Student: The target is a YbaB/EbfC family nucleoid-associated protein from Nocardia.

Target sequence: MFDDPAGAADDLNRRAQILERKAQQYQALHSRMAALSVTETSDGGRVTVTVDGNGLPTDIRFSDGIRGIGPAALSAELMACLHRAQARLRREVAATVEEVVGDDEAGARIIGQYAERFADEEAEPEPPAPIAPPADLRGPDSDDPDDQFYRGKSWLV

Starting minibinder: MEEEEERKKRREELIERAEKKIEKYVEKFGGPYPKEVKRLVAPFKLLKKMSLGFASNGFIDIPEELLEEIYELLDELD

Folding the sequences together gives this model.
């Protein structure tokens, strides 16, 4: 029989203090992530993109250099720049989570959400397709499907 | 996708149940542990605000473990 109300009250207060401290840690993390902003400039300097802590573009600027390229090339340059900005954001989020909450399970989920949403290696643009019909098809060595399939054969892919 | 939507619904249900329990205890000042339960109000309000302030569209995941712990603690007092 628990006839020690003072001990039960102390235990409840201690558990509430722990919860309050953890909630404050996540509030601090949220504030830091909400303040994140990443700005990237394309290799030619024609495009500059800024993204916020959610990876949403908040500013897109073009230089006079865009007068010399076509719309498709500009669009590709913009998307590549945006993807680089998001890849940097992903890395800054991971560093911020580790700094503020350390090795915590909820922190790891946040890092994973950004890693899934902003994967850096998949942002590489596809090279121009080869115009020759595939010799079959295929083409690639089975060892490297991401291959230099430069012969572009099988498209009909 | 369905898993994420299911987690969101679970989280909203947990928040609603915890809020009702906190309000019940705060309203009943004559019950056991009224001061101690009130200490849970601040962390619960902070976590609820974070849940409502994070876009459920994958902005920042909320630490459900903390909300579950608050609910379980309140459930022990029933």
């Amino acid at each position: 029989m628990f006839d020690d109300p003072a001990g039960a009250a102390d235990d409840l207060n201690r558990r509430a203090q722990i919860l309050e401290r953890k909630a404050q840690q996540y509030q601090a993390l949220h504030s830091r992530m909400a303040a994140l902003s990443v700005t990237e400039t394309s290799d030619g300097g024609r495009v500059t993109v800024t993204v916020d802590g959610n990876g949403l573009p908040t500013d897109i600027r073009f230089s006079d250099g865009i007068r010399g390229i076509g719309p498709a090339a500009l669009s590709a340059e913009l998307m590549a720049c945006l993807h680089r900005a998001q890849a940097r954001l992903r890395r800054e989020v991971a560093a911020t989570v580790e700094e503020v909450v350390g090795d915590d399970e909820a922190g790891a989920r946040i890092i994973g959400q950004y890693a899934e949403r902003f994967a850096d290696e998949e942002a590489e643009p596809e090279p121009p397709a080869p115009i020759a019909p595939p010799a079959d098809l295929r083409g690639p060595d089975s060892d490297d499907p991401d291959d230099q399939f430069y012969r572009g054969k099988s498209w009909l892919v | 996708m369905e898993e994420e939507e299911e987690r969101k619904k679970r989280r909203e249900e947990l928040i609603e149940r915890a809020e009702k329990k906190i309000e019940k205890y705060v309203e009943k000042f004559g019950g056991p542990y009224p001061k101690e339960v009130k200490r849970l109000v601040a962390p619960f309000k902070l976590l609820k605000k974070m849940s409502l302030g994070f876009a459920s569209n994958g902005f920042i995941d909320i630490p459900e473990e903390l909300l579950e712990e608050i609910y379980e603690l309140l459930d022990e007092l029933d």

Tutor: Every structure and outcome here is a computed prediction, with no experiment to confirm it.

Student: The first candidate changes the binder's Arg39 to Tyr. Is binding up, down or flat?

Tutor: Predicted down. Arg39, in helix 2, lies against the target's Asn13 and Ala16, and a rigid ring may suit that spot less than a flexible, charged chain. The variant has no reliable pose, so the starting design remains the incumbent.

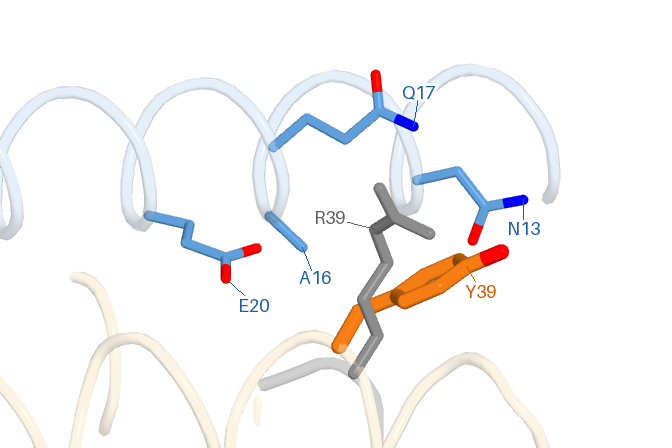
Arg39 to Tyr near the target's Asn13, Ala16 and Glu20, with the old side chain gray, the new one orange and target residues blue. Throughout, dashed lines are the polar contacts of just the one model drawn; some don't hold up in repeat predictions, and the text doesn't count them.

Student: Would Leu46 to Val hold the target more firmly?

Tutor: No, less firmly, by prediction. Leucine in helix 2 spans the target's Ala23, Gln24 and Gln27. Valine keeps only Gln27, probably because it is too short.

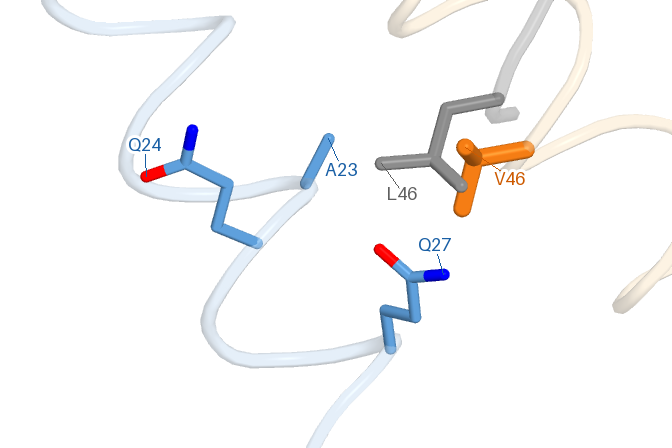
Leu46 to Val beside the target's Ala23, Gln24 and Gln27.

Student: With Leu46 to Tyr and Phe54 to Pro, is binding tightened or loosened?

Tutor: Seemingly neither, in the model. Tyrosine hydrogen-bonds to the target's His30 and Gln27 backbone, while proline, further along helix 2, gives up phenylalanine's contact with His30. Gain and loss may cancel. The incumbent stays.

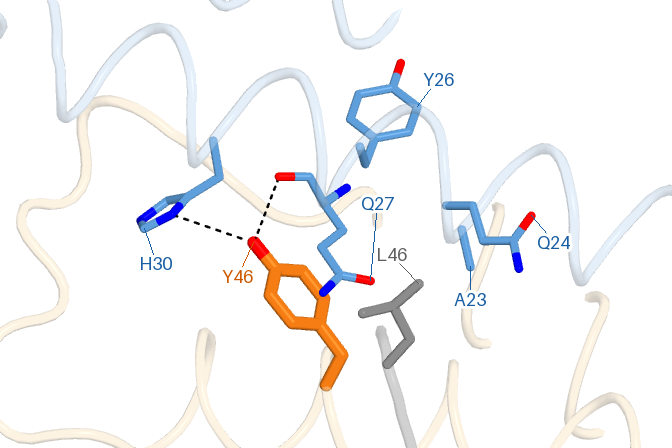
Leu46 to Tyr near the target's Gln27 and His30.

Student: Arg39 to Glu, Leu47 to Arg and Leu73 to Glu: up, down or flat?

Tutor: Predicted sharply down, with no dependable pose. The leucines cover the target's Ala23, Leu12 and Arg15, and charges may be costly on that largely nonpolar surface. Position 39 also reverses charge, so no single replacement can be blamed.

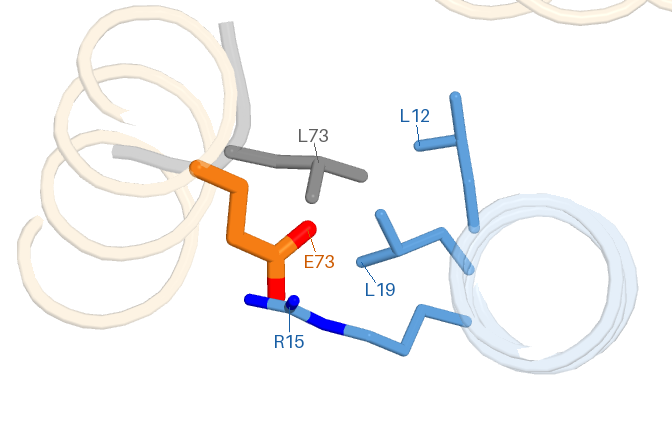
Leu73 to Glu, laid onto the earlier pose, near the target's Leu12, Arg15 and Leu19.

Student: Would Pro43 to Ala with Phe59 to Met grip more firmly?

Tutor: Yes, more firmly, the model suggests. Alanine keeps the target's Glu20, adds Leu19, and may steady helix 2 by restoring the backbone hydrogen bond that proline cannot donate. Methionine, in a loop, trades the target's His30 for Arg117 and Phe118. The pair enters the incumbent together.

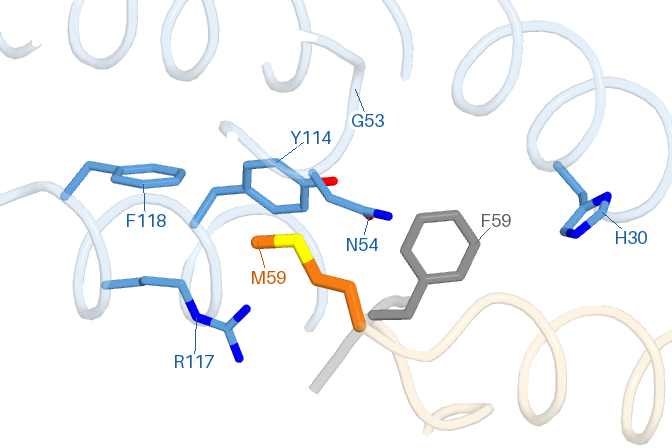
Phe59 to Met near the target's His30, Asn54, Arg117 and Phe118.

Student: Do Leu46 to Tyr, Met50 to Ile and Ala55 to Leu tighten or loosen binding?

Tutor: Loosened, going by the prediction. Tyrosine reaches the target's Gln24 and Gln27, isoleucine meets Tyr26, and both isoleucine and leucine touch His30. But the binder shifts, and its Tyr25 and Phe29 leave the target's Leu12, perhaps because of extra bulk on helix 2.

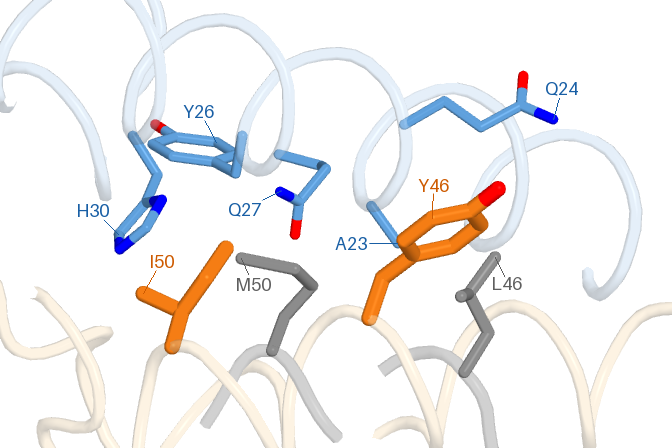
Met50 to Ile and Leu46 to Tyr along the target's Ala23, Tyr26, Gln27 and His30.

Student: Met50 to Ile alone: up, down or flat?

Tutor: Predicted up. Methionine touches only the target's Gln27, whereas isoleucine also covers Ala23 and Tyr26. Its compact, branched shape seems to fit this patch better, and it joins the incumbent.

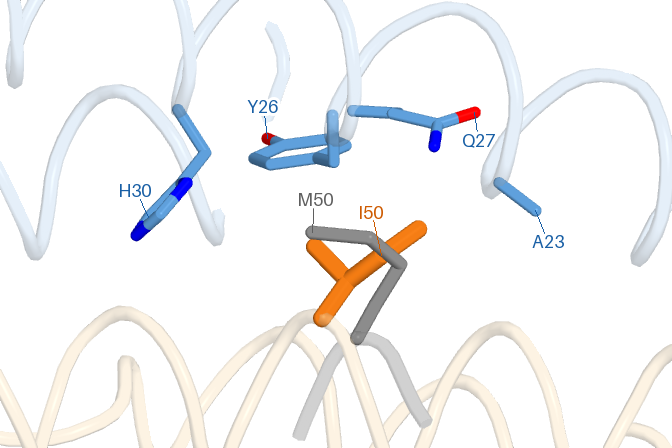
Met50 to Ile against the target's Ala23, Tyr26 and Gln27.

Student: Would Asn57 to Leu, Glu64 to Asp and Glu76 to Tyr give a firmer hold?

Tutor: No, a weaker one is expected. Leucine cannot make Asn57's hydrogen bond to the target's His30, and tyrosine swaps a salt bridge with Arg15 for contact with Leu12. Aspartate loses only a glancing touch on Arg109. The lost polar pairings are plausible causes.

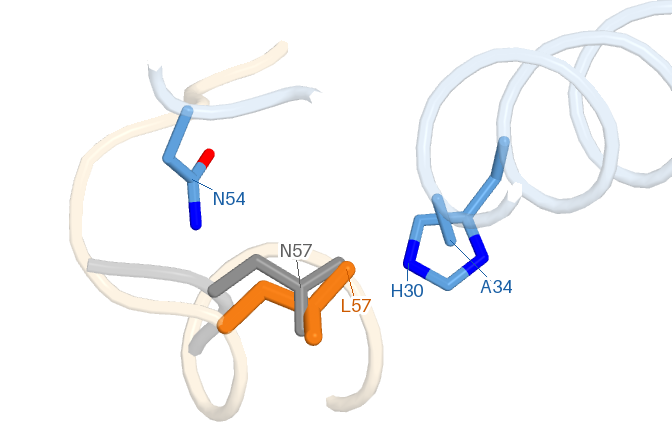
Asn57 to Leu near the target's His30, Ala34 and Asn54.

Student: With Glu4 to Thr, Met59 to Phe and Leu77 to Gln, tightened or loosened?

Tutor: Tightened, as modelled. The restored phenylalanine settles against the target's Met33, Ala34, Gly53 and Asn54, where methionine touches just Arg117, and the binder's Asp61 now forms a salt bridge with that arginine. Positions 4 and 77 hardly engage the target, so the ring is the likeliest contributor, though untested alone. All three enter the incumbent.

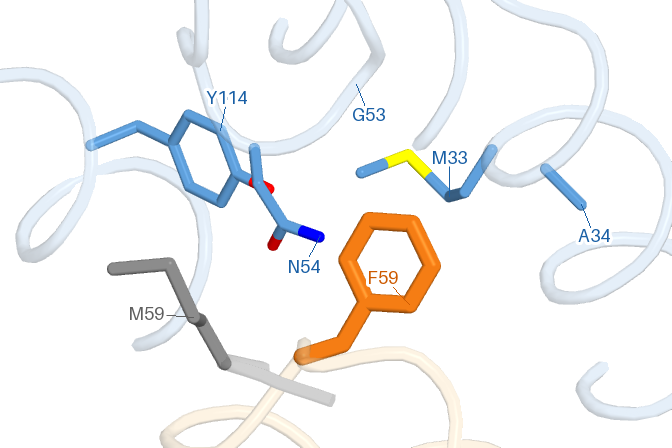
Met59 to Phe, with the old binder laid onto the new pose, near the target's Met33, Ala34, Gly53 and Asn54.

Student: Glu23 to Arg, Leu46 to Tyr and Ala55 to Leu: up, down or flat?

Tutor: Predicted far down. Tyrosine keeps leucine's contact with the target's Ala23, and the other two make no lasting contact. The binder shifts, parting its Leu47 from the target's Leu19 and its Phe54 from Tyr26. The replacements' own contacts don't explain why.

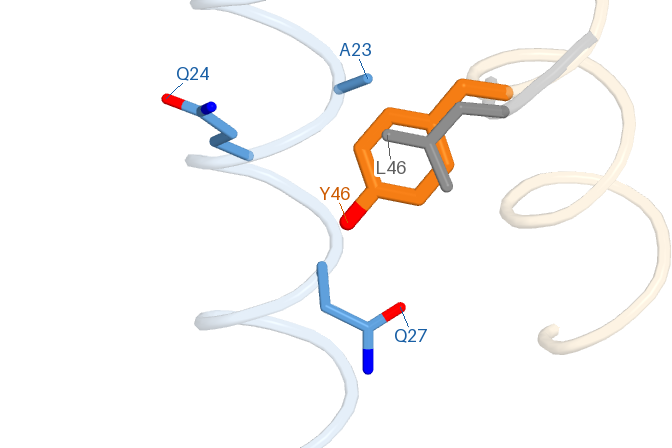
Leu46 to Tyr near the target's Ala23, Gln24 and Gln27.

Student: Would Phe54 to Pro with Ala55 to Leu hold more firmly?

Tutor: No, much less firmly, by prediction. Phe54 now covers the target's Tyr26, Leu29 and His30, while proline only grazes His30. Leucine reaches Met33, but the binder's Gly53 and Asn57 lose their hydrogen bonds to His30. The ring may matter more here than in the starting design, where it touches only His30.

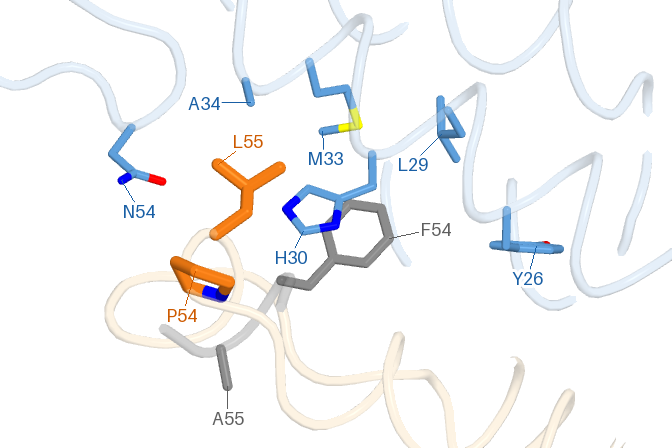
Phe54 to Pro and Ala55 to Leu near the target's Tyr26, Leu29, His30 and Met33.

Student: Does Ile70 to Ala tighten or loosen binding?

Tutor: Loosened, according to the model. Either side chain only brushes the target's Leu19 from helix 3, yet the binder's Leu47 loses that leucine. Isoleucine may therefore support the residues that do the gripping.

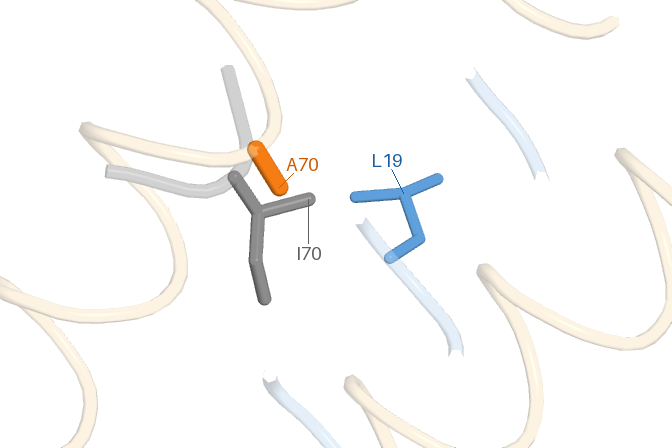
Ile70 to Ala near the target's Leu19.

Student: Leu73 to Tyr: up, down or flat?

Tutor: Predicted flat. From helix 3, both rest on the target's Ile18, Leu19 and Lys22 and keep a backbone hydrogen bond to Arg15. The ring appears to fit without adding anything, so the incumbent keeps leucine.

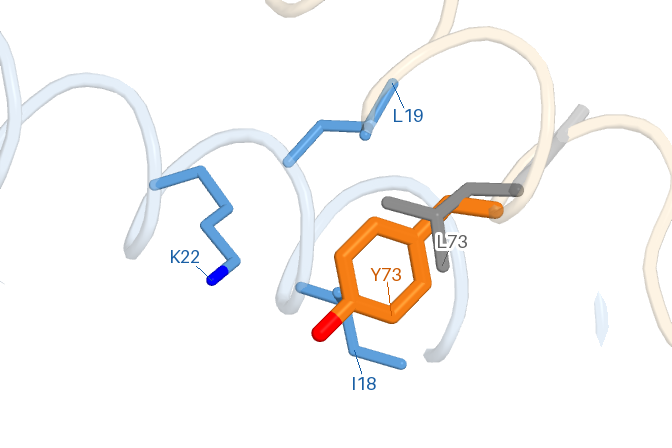
Leu73 to Tyr beside the target's Ile18, Leu19 and Lys22.

Student: Would Leu40 to Tyr, Phe44 to Asp and Phe54 to Met grip more firmly?

Tutor: No, the computed grip is far weaker. Tyrosine adds the target's Leu19 to Arg15 and Ala16, but methionine loses Tyr26. Position 44 hardly meets the target either way, though aspartate might disturb the binder's own packing. Their effects cannot be separated.

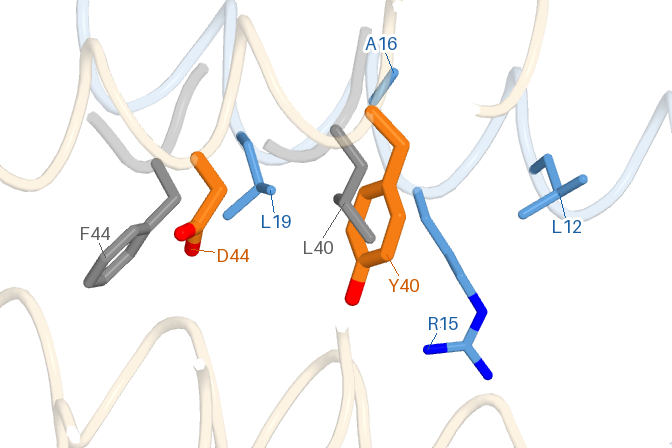
Leu40 to Tyr and Phe44 to Asp near the target's Arg15, Ala16 and Leu19.

Student: With Glu36 to Ile, Arg39 to Lys and Phe59 to Tyr, tightened or loosened?

Tutor: Greatly loosened, in the prediction. Isoleucine adds the target's Asn13, but lysine drops arginine's hydrogen bond to Asn13 and salt bridge with Glu20. Tyrosine hydrogen-bonds to the target's Ala34 backbone while leaving Met33 and Gly53. Positive charge alone may not suffice at 39, though the other replacements could share the blame.

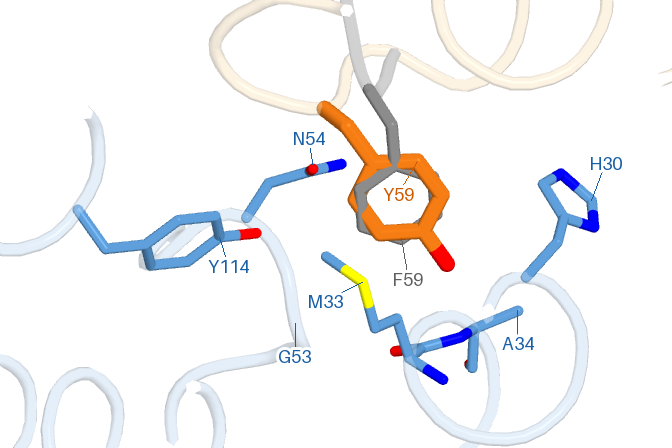
Phe59 to Tyr near the target's His30, Met33, Ala34 and Asn54.

Student: Phe54 to Pro and Ile62 to Val: up, down or flat?

Tutor: Predicted steeply down. Proline again gives up the target's Tyr26 and Leu29, and the neighboring hydrogen bonds to His30 vanish. The shorter valine, in helix 3, loses the target's Met33 and Ile110. Adjacent hydrophobic contacts thus go together, which probably explains the drop.

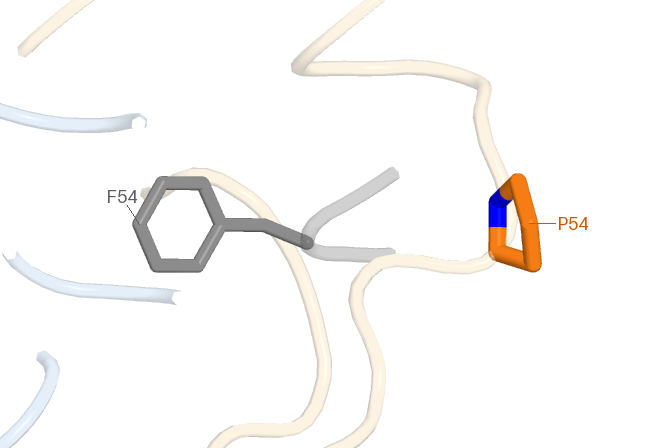
Phe54 to Pro, with the old binder laid onto the new pose and no target residue close enough to draw.

Student: Would Tyr25 to Val with Asp61 to Leu hold more firmly?

Tutor: No, less firmly, the model indicates. Tyr25, in helix 1, lies on the target's Leu12 and hydrogen-bonds to Arg15, while valine scarcely reaches Leu12. Leucine keeps the target's Gln113 but cannot form aspartate's salt bridge with Arg117. Either loss could matter.

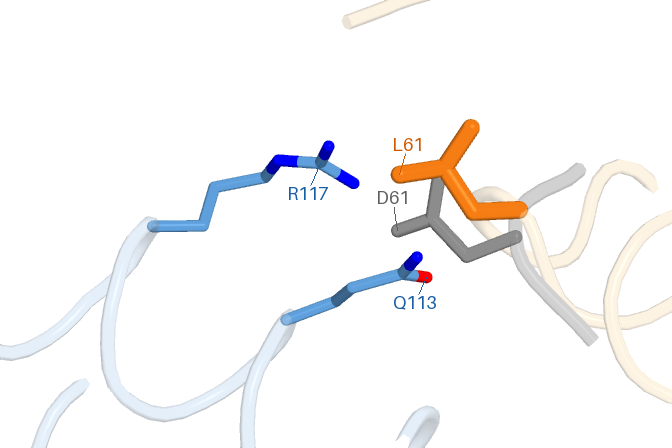
Asp61 to Leu near the target's Gln113 and Arg117.

Student: Which design is best overall?

Tutor: The incumbent carrying Glu4 to Thr, Pro43 to Ala, Met50 to Ile and Leu77 to Gln, with Phe59 restored. It is predicted to bind far better than the start.

Final sequence: MEETEERKKRREELIERAEKKIEKYVEKFGGPYPKEVKRLVAAFKLLKKISLGFASNGFIDIPEELLEEIYELLDEQD

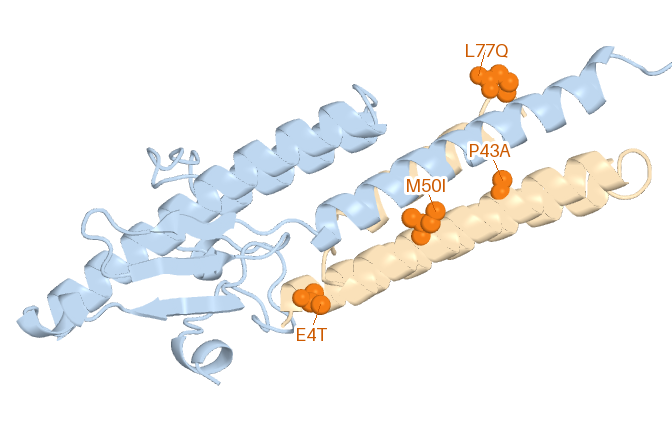
The final complex, with the target pale blue, the binder pale orange and side chains that differ from the start as orange spheres.

Student: What does this target want from a binder?

Tutor: The predictions favor a hydrophobic stripe along the target's helix from Leu12 to Ala34. The binder supplies aromatics at 25, 29 and 33 around that Leu12, then Leu40, a small Ala43, Leu46, Leu47, a branched Ile50, Phe54, Phe59 and Ile62, with Ile70 as likely support and leucine or tyrosine at 73. Polar partners complete it: Arg39 for the target's Asn13 and Glu20, Asn57 for His30, and acidic residues at 61, 65 and 68 for Arg117 and Arg109.

They disfavor shortening 46 or 70 and putting tyrosine at 39. From combined replacements, and so less certainly, they also disfavor charges in the stripe, leucine at 55, and proline at 54 once that ring is well seated.